Mutating a minibinder against a GCN5 N-acetyltransferase

The target is the N-acetyltransferase GCN5 from Micrococcaceae.

Target sequence: MNLPAHALPPACLRPWKDTEADIDSILTAFEADDMAGQCAEPINSVAAARRWLEPWLDPINETAVAFAIDVDGLAVGHVMASAIDRRHDTAWVSYWVSSAARGTGLASRATAALADHCLGPLGLFRLELAYRVNNPSSASVARNAGFQVEGVERAKLRYLNEAGKPVRFDVETCARLGSDGPAPAVPLPICE

Starting minibinder sequence: MDDIFYDAIELLKDELRSATDLEAKEEVLEKVLDFLEENGFDEDEDADKIEQIKRTAFAINII

This is the structural model for those sequences.
């Protein structure tokens, strides 16, 4: 039994914009401790946020296509295909959603919409992503965005726990193809 | 067609799946930039392609 989607706030994918509002959204999102791996430098100033944003403002970026996830006029996330390889028409998929907006199905719907765009108008054929198995939200997003597991890289990632001892996690690798059917999640619309 | 550039992109994808923090990502990026230099890329003539590699290194992550 699926809950009806009509009770959800309006949401869409749109281009990022070099505006005060989008810069503020980026600063807020990067305050969360789990965002540190999403950037080359700390995003703790307007200047740093603008540097993070700059690559995604270029409409003819040949190696990546990115969207802001917009809810009620505010950017609350980012979804992107990167590492575009035109020899094979492949790309890597990644996303983040601000901590306050998580748990509402946005990531699944955003990733489904990005994948539809990439596999349709953009002409890519294969999209790839991977996640640690201890992150069950990522597994749910991948499945609901129409990705299928292709492999398990056993004990691939080594982290240090609070006591300084190693802990290891499996990684699941996934893909979605242009020949696959529609995703389970209802994709977000793409808007201006 | 620039096969070396796409080889660098694929190397980033393969190596970054093991990079669990910024320092590890920077080490992968250095390895890939060394690969490009060893295969004839020049900082001045290929600046746009090198910048694309740098951006890609911080776009790929394990979710």
């Amino acid at each position: 039994m699926n809950l009806p989607a009509h009770a959800l706030p309006p949401a869409c994918l749109r281009p990022w914009k070099d505006t005060e509002a989008d810069i503020d959204s980026i600063l807020t999102a990067f305050e969360a401790d789990d965002m540190a791996g999403q950037c080359a430098e700390p995003i703790n100033s307007v200047a740093a946020a603008r540097r993070w944003l700059e690559p995604w403002l270029d409409p003819i970026n040949e190696t990546a296509v990115a969207f802001a996830i917009d809810v009620d006029g505010l950017a609350v996330g980012h979804v992107m295909a990167s590492a575009i390889d035109r020899r094979h028409d492949t790309a890597w998929v990644s996303y983040w959603v601000s901590s306050a907006a998580r748990g509402t199905g946005l990531a699944s719907r955003a990733t489904a919409a990005l994948a539809d765009h990439c596999l349709g108008p953009l002409g890519l054929f294969r999209l790839e992503l991977a996640y640690r198995v201890n992150n069950p939200s990522s597994a749910s997003v991948a499945r609901n965005a129409g990705f299928q597991v292709e492999g398990v890289e056993r004990a691939k990632l080594r982290y240090l726990n609070e006591a300084g001892k190693p802990v290891r996690f499996d990684v699941e690798t996934c893909a979605r193809l242009g020949s696959d059917g529609p995703a389970p999640a209802v994709p977000l619309p793409i808007c201006e | 067609m620039d096969d070396i550039f796409y080889d660098a992109i694929e190397l980033l994808k393969d190596e970054l799946r093991s990079a669990t923090d910024l320092e590890a990502k920077e080490e992968v990026l250095e390895k890939v930039l060394d690969f490009l230099e060893e295969n004839g890329f020049d900082e001045d003539e290929d600046a746009d392609k090198i910048e694309q590699i740098k951006r890609t290194a911080f776009a790929i992550n394990i979710i």

Every structure here is a computed model of target and binder, and every binding outcome is a prediction drawn from such models, not a measurement.

The first mutant, K13F/K49E/I63L, is predicted to bind far more weakly than the starting sequence, which remains the working design. Originally, binder Lys13 lies against target Trp92 and forms a salt bridge with Glu128, binder Lys49 grazes target Glu62, and binder Ile63 rests on target Tyr95 and Ser138. Phenylalanine cannot keep that salt bridge, but the mutant cannot be placed reliably on the target, so its contacts offer no explanation.

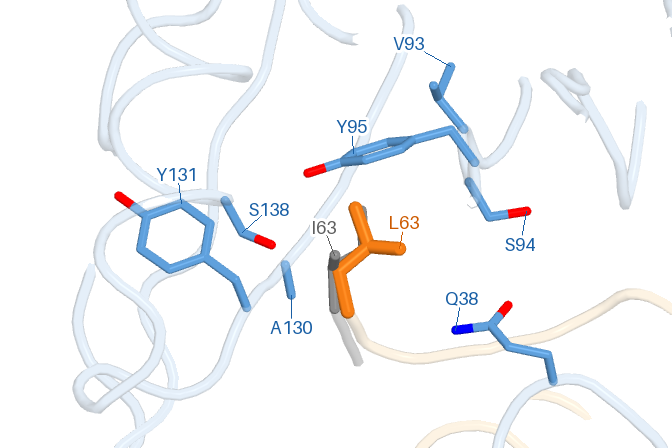
The I63L site near target Tyr95, Ala130 and Ser138, with the old side chain gray, the new one orange and target residues blue. The close-ups each come from a single predicted structure, whose polar contacts are dashed; some don't hold up in repeat predictions, and the text doesn't count them.

R17E/I63W is expected to reduce affinity. The charge reversal trades a salt bridge with target Glu153 for one with Lys156, leaving a like charge nearby either way. Binder Trp63 reaches target Gln38 and Trp96 but loses the backbone hydrogen bond to Ala130, suggesting that the large ring draws the binder's tail out of position.

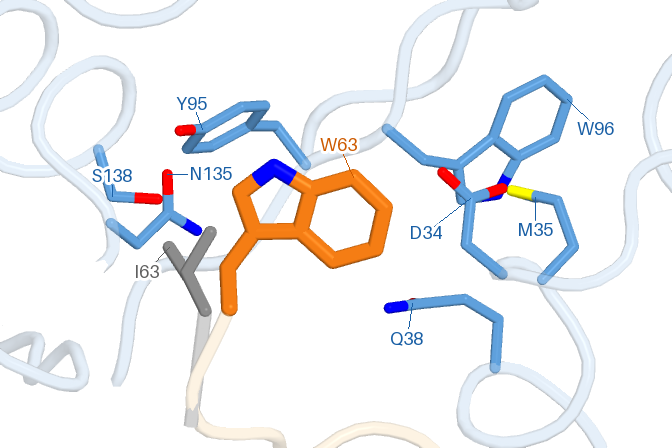
I63W, shown with target Gln38, Tyr95, Trp96 and Asn135.

With D3L/Q52I/A59L, computed binding goes down. Binder Leu59 adds contacts with target Trp56 and Ser82, while the other two positions keep their partners. Binder Tyr6 loses its backbone hydrogen bond to target Arg87, but the contacts do not clearly explain the decline.

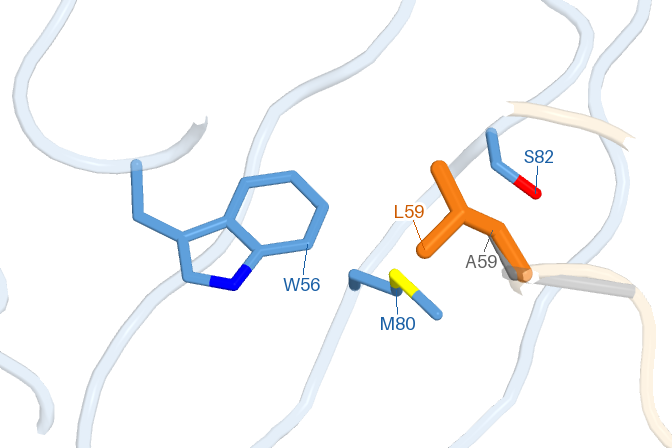
A59L beside target Trp56, Met80 and Ser82.

The E10H/I63F mutant is expected to be a weaker binder. Binder His10 replaces a like-charge pairing with target Asp85 by a hydrogen bond, which looks favorable. Binder Phe63, however, keeps only the contact with target Tyr95 and gives up the backbone hydrogen bonds to Ala130 and Asn135. The loosened tail may outweigh the gain.

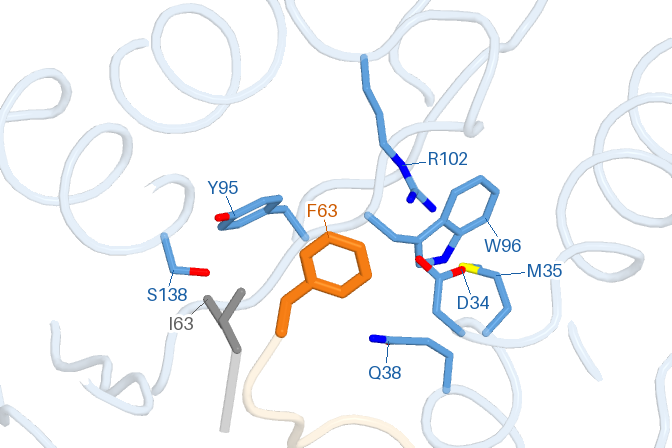
I63F among target Gln38, Tyr95, Trp96 and Ser138.

I9M/R55I leaves predicted binding about the same and is not kept. Binder Met9 extends to target Thr63, and binder Ile55 adds target Trp56 to its contact with Pro55. Losses elsewhere may offset these gains, as binder Ile60 leaves target Ala83 and binder Tyr6 loses its backbone bond to target Arg87.

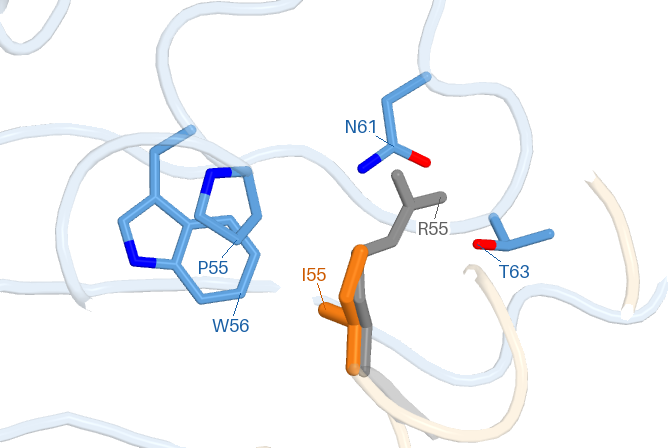
R55I with target Pro55, Trp56, Asn61 and Thr63.

For D3E/E10T, predicted binding is weaker. Binder Glu3 gains a salt bridge with target Arg87, and binder Thr10 removes a negative charge from beside target Asp85, though it scarcely reaches the surface. Both changes look electrostatically helpful, so the contacts leave this result unexplained.

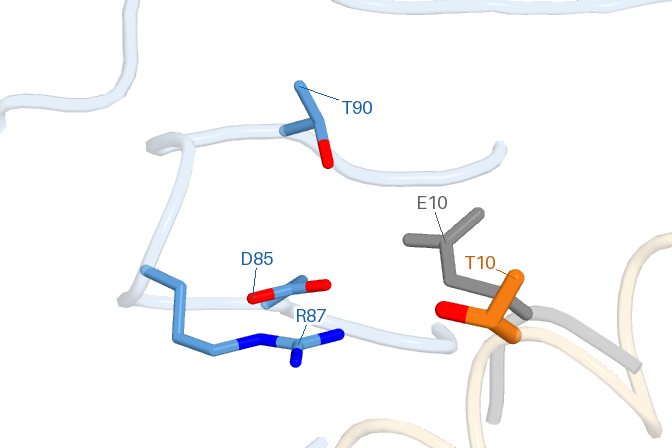
E10T near target Asp85, Arg87 and Thr90.

R55Y/A59V/I62V is predicted to bind more tightly and becomes the working design. Where binder Arg55 touched only target Pro55, tyrosine also lies against Asp58 and Asn61 and hydrogen-bonds to Asp58, as suits a broad ring with a polar tip. Binder Asp48 and Gln52 now meet the same target loop at Ile60. The smaller binder Val62 adds target Arg132 and Val171, perhaps by seating more closely, while binder Val59 gains target Trp56 but loses a backbone bond to Ser94. No single mutation can be given the credit.

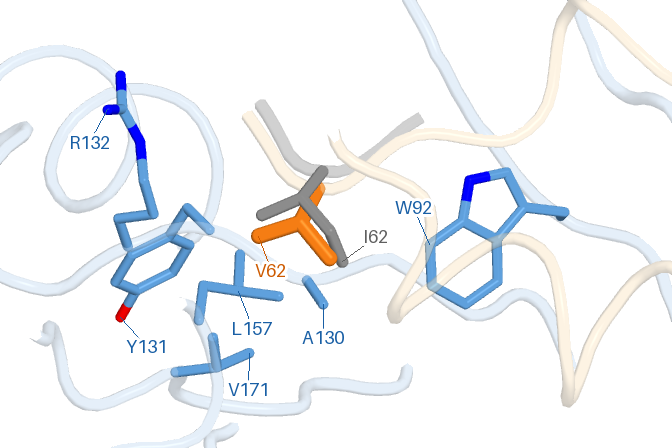
I62V amid target Ala130, Tyr131, Arg132, Leu157 and Val171.

Adding Q52I/Y55K to this design is expected to reduce affinity. Isoleucine cannot make the hydrogen bonds that binder Gln52 offers to the backbone of target Ile60 and Glu62, and it touches only Thr63. Binder Lys55 finds a salt bridge with target Glu54 but leaves Asp58 and Asn61. The new ion pair seems a poor exchange for the hold on this loop.

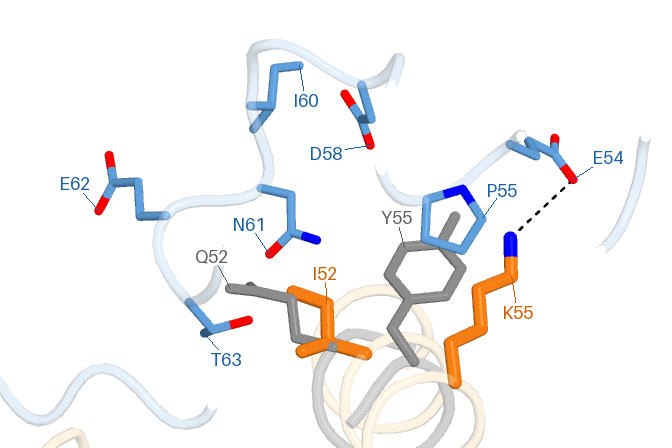
Q52I/Y55K alongside target Glu54, Pro55, Asp58 and Ile60 to Thr63.

Computed binding goes down sharply with D3Q/E10D/Y55H. Binder His55 keeps target Pro55 but not the tyrosine's contacts with Asp58 and Asn61, and binder Asp48 and Gln52 part from target Ile60. A smaller aromatic ring is apparently not enough here. Binder Gln3 remains peripheral, and binder Asp10 pairs with target Arg87 while still facing the negative Asp85.

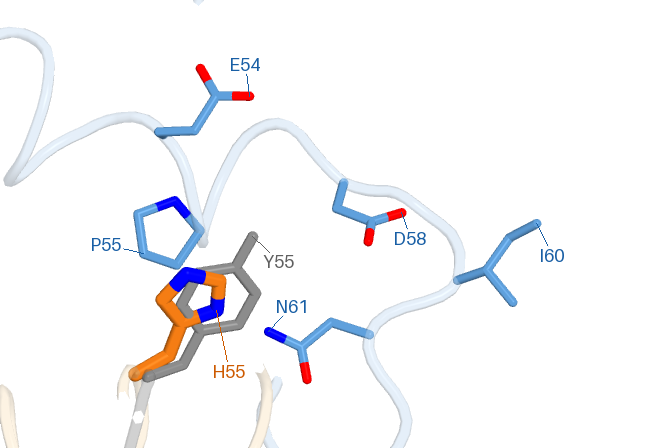
Y55H next to target Pro55, Asp58 and Asn61.

D3L/I9V/I63S is expected to be a much weaker binder. Binder Leu3 gains contact with target Arg87, but the shorter Val9 no longer reaches target Thr63. Binder Ser63 pairs its backbone with target Ala130 and Arg132 and touches Tyr131, yet leaves Tyr95 and Ser138. Backbone bonding may be unable to replace the lost nonpolar surface, although contacts with target Ile60 also disappear.

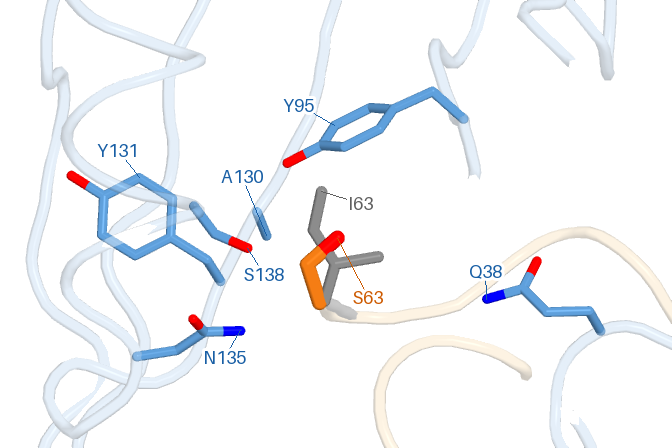
I63S with target Tyr95, Ala130, Tyr131 and Ser138.

The D48V/N61Y mutant is predicted to bind more weakly. Binder Tyr61 retains the asparagine's hydrogen bonds to target Gln38 and Trp92, adds another to the Tyr95 backbone, and leans on Gln38 and Ser94. Binder Val48, however, has no lasting contact, and binder Gln52 lets go of target Ile60, Asn61 and Glu62. Release of that loop is the likelier cost.

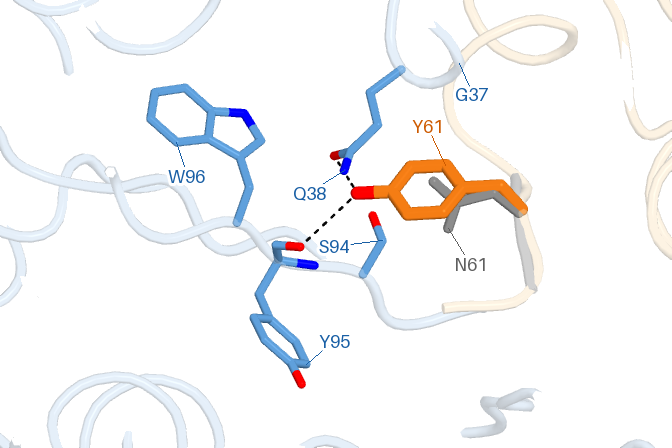
N61Y near target Gly37, Gln38, Ser94 and Tyr95.

V59A/N61Y is expected to enhance affinity, and both mutations enter the working design. Binder Tyr61 exchanges the hydrogen bond to target Gln38 for broader contact with Gly37, Gln38 and Ser94. The restored binder Ala59 still touches target Trp56 and Met80 and gains a backbone bond to Ser82, while binder Ile60 returns to target Ala83. The previous mutant also carries N61Y, so the difference between them lies in keeping binder Asp48, restoring Ala59, or both.

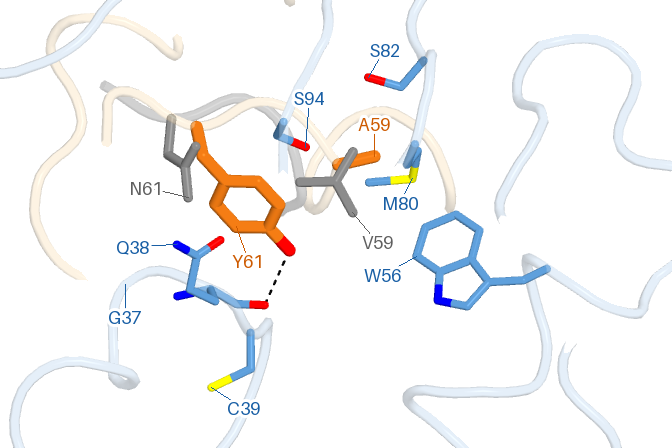
V59A/N61Y among target Gly37, Gln38, Trp56, Met80, Ser82 and Ser94.

With D3E/Q52N, predicted binding is weaker than for the new working design. Binder Glu3 swaps a backbone hydrogen bond to target Arg87 for a salt bridge. Binder Asn52, a methylene shorter than glutamine, bonds to target Thr63 and Ala83 instead of engaging Ile60, Asn61 and Glu62. Where the amide reaches may matter more than simply finding it partners.

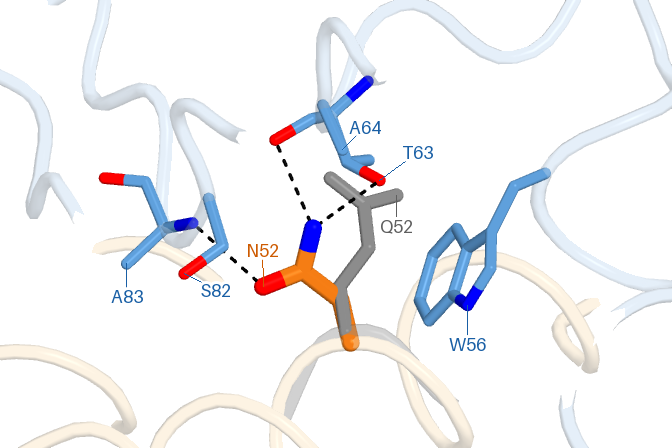
Q52N near target Thr63 and Ala83, with the old binder laid onto the new pose.

Q52H/Y55M is predicted to bind far more weakly. Binder His52 retains only target Asn61, and binder Met55 only target Pro55. The hydrogen bonds to target Asp58 and the Glu62 backbone vanish, as does the contact between binder Asp48 and target Ile60. This again suggests that the glutamine and tyrosine together secure the loop.

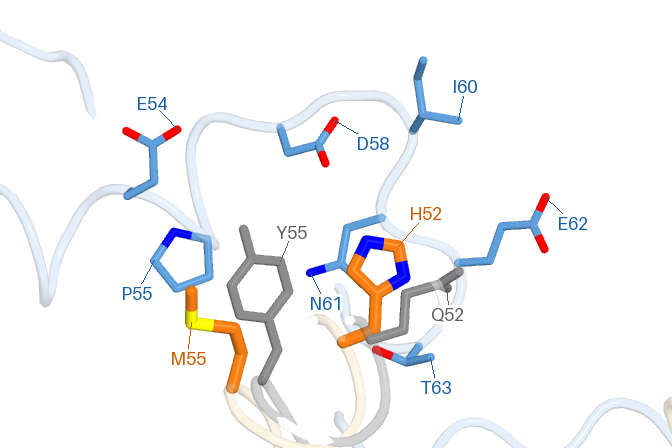
Q52H/Y55M facing target Pro55, Asp58 and Ile60 to Thr63.

Computed binding is essentially unchanged by D3I/Y61F, and the working design stays. Binder Phe61 keeps the tyrosine's contacts and adds target Met80, which suggests that the hydroxyl is dispensable. Binder positions 3 and 6 lose their backbone bonds to target Arg87 at no evident net cost, though opposing effects could cancel.

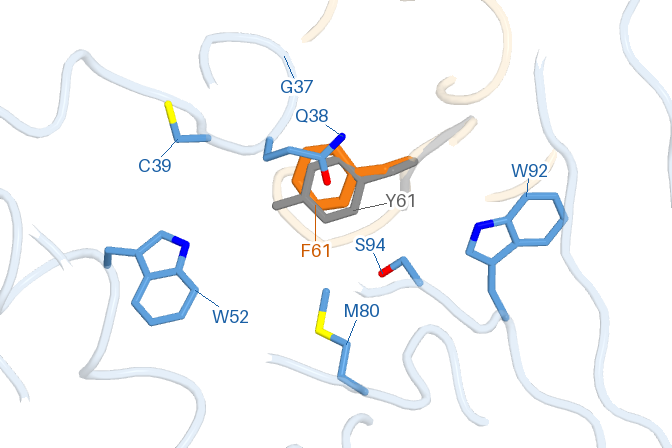
Y61F beside target Gly37, Gln38, Met80 and Ser94.

A59F/I60M is expected to reduce affinity. Binder Phe59 meets target Trp52 and Trp56 but gives up the alanine's contact with Met80 and its backbone bond to Ser82. Binder Met60 keeps the isoleucine's partners, target Ala83 and Trp92. The bulky ring may hold the binder's backbone away from the surface, although a cost from methionine cannot be excluded.

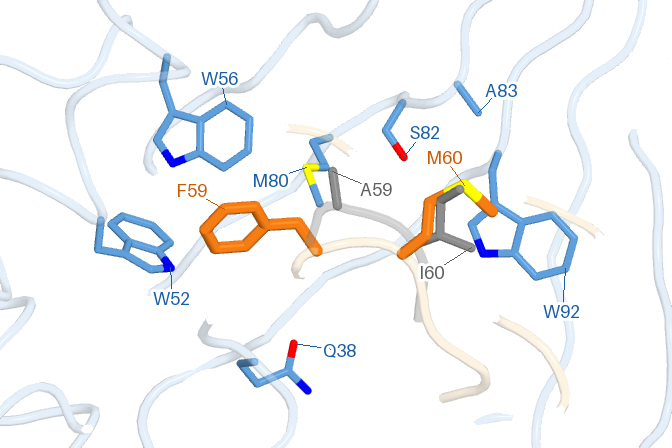
A59F/I60M with target Trp52, Trp56, Met80, Ser82, Ala83 and Trp92.

The best design overall carries R55Y/N61Y/I62V and is predicted to bind far more tightly than the start, with a confidently modelled interface.

Final sequence: MDDIFYDAIELLKDELRSATDLEAKEEVLEKVLDFLEENGFDEDEDADKIEQIKYTAFAIYVI

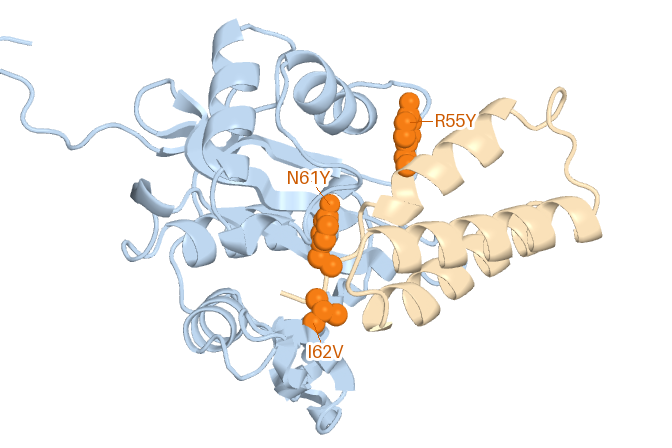
The whole final complex, with the target pale blue, the binder pale orange and the side chains that differ from the start as orange spheres.

The predictions favor a binder that holds the target loop from Asp58 to Thr63 with its third helix and lays its tail along the target's strands. Because every mutant combines mutations, the preferences at single positions are inferences. On that helix, they point to Asp48, the long amide of Gln52 and the hydrogen-bonding ring of Tyr55. In the tail, they point to a small residue at 59, isoleucine at 60, an aromatic ring at 61, a compact valine at 62, and isoleucine at 63, which combines nonpolar contact with backbone pairing. The binder's first helix supplies further contacts, with Tyr6 against target Asp85 to Arg87, and salt bridges from binder Asp7, Lys13 and Arg17 to target Arg87, Glu128 and Glu153 respectively.

The predictions disfavor leucine or phenylalanine at binder position 59, every replacement tried at 63, and changes at 48, 52 or 55 that release the target loop. An extra salt bridge at the edge of the interface is no assurance of better computed binding, least of all when the hold on that loop is given up with it.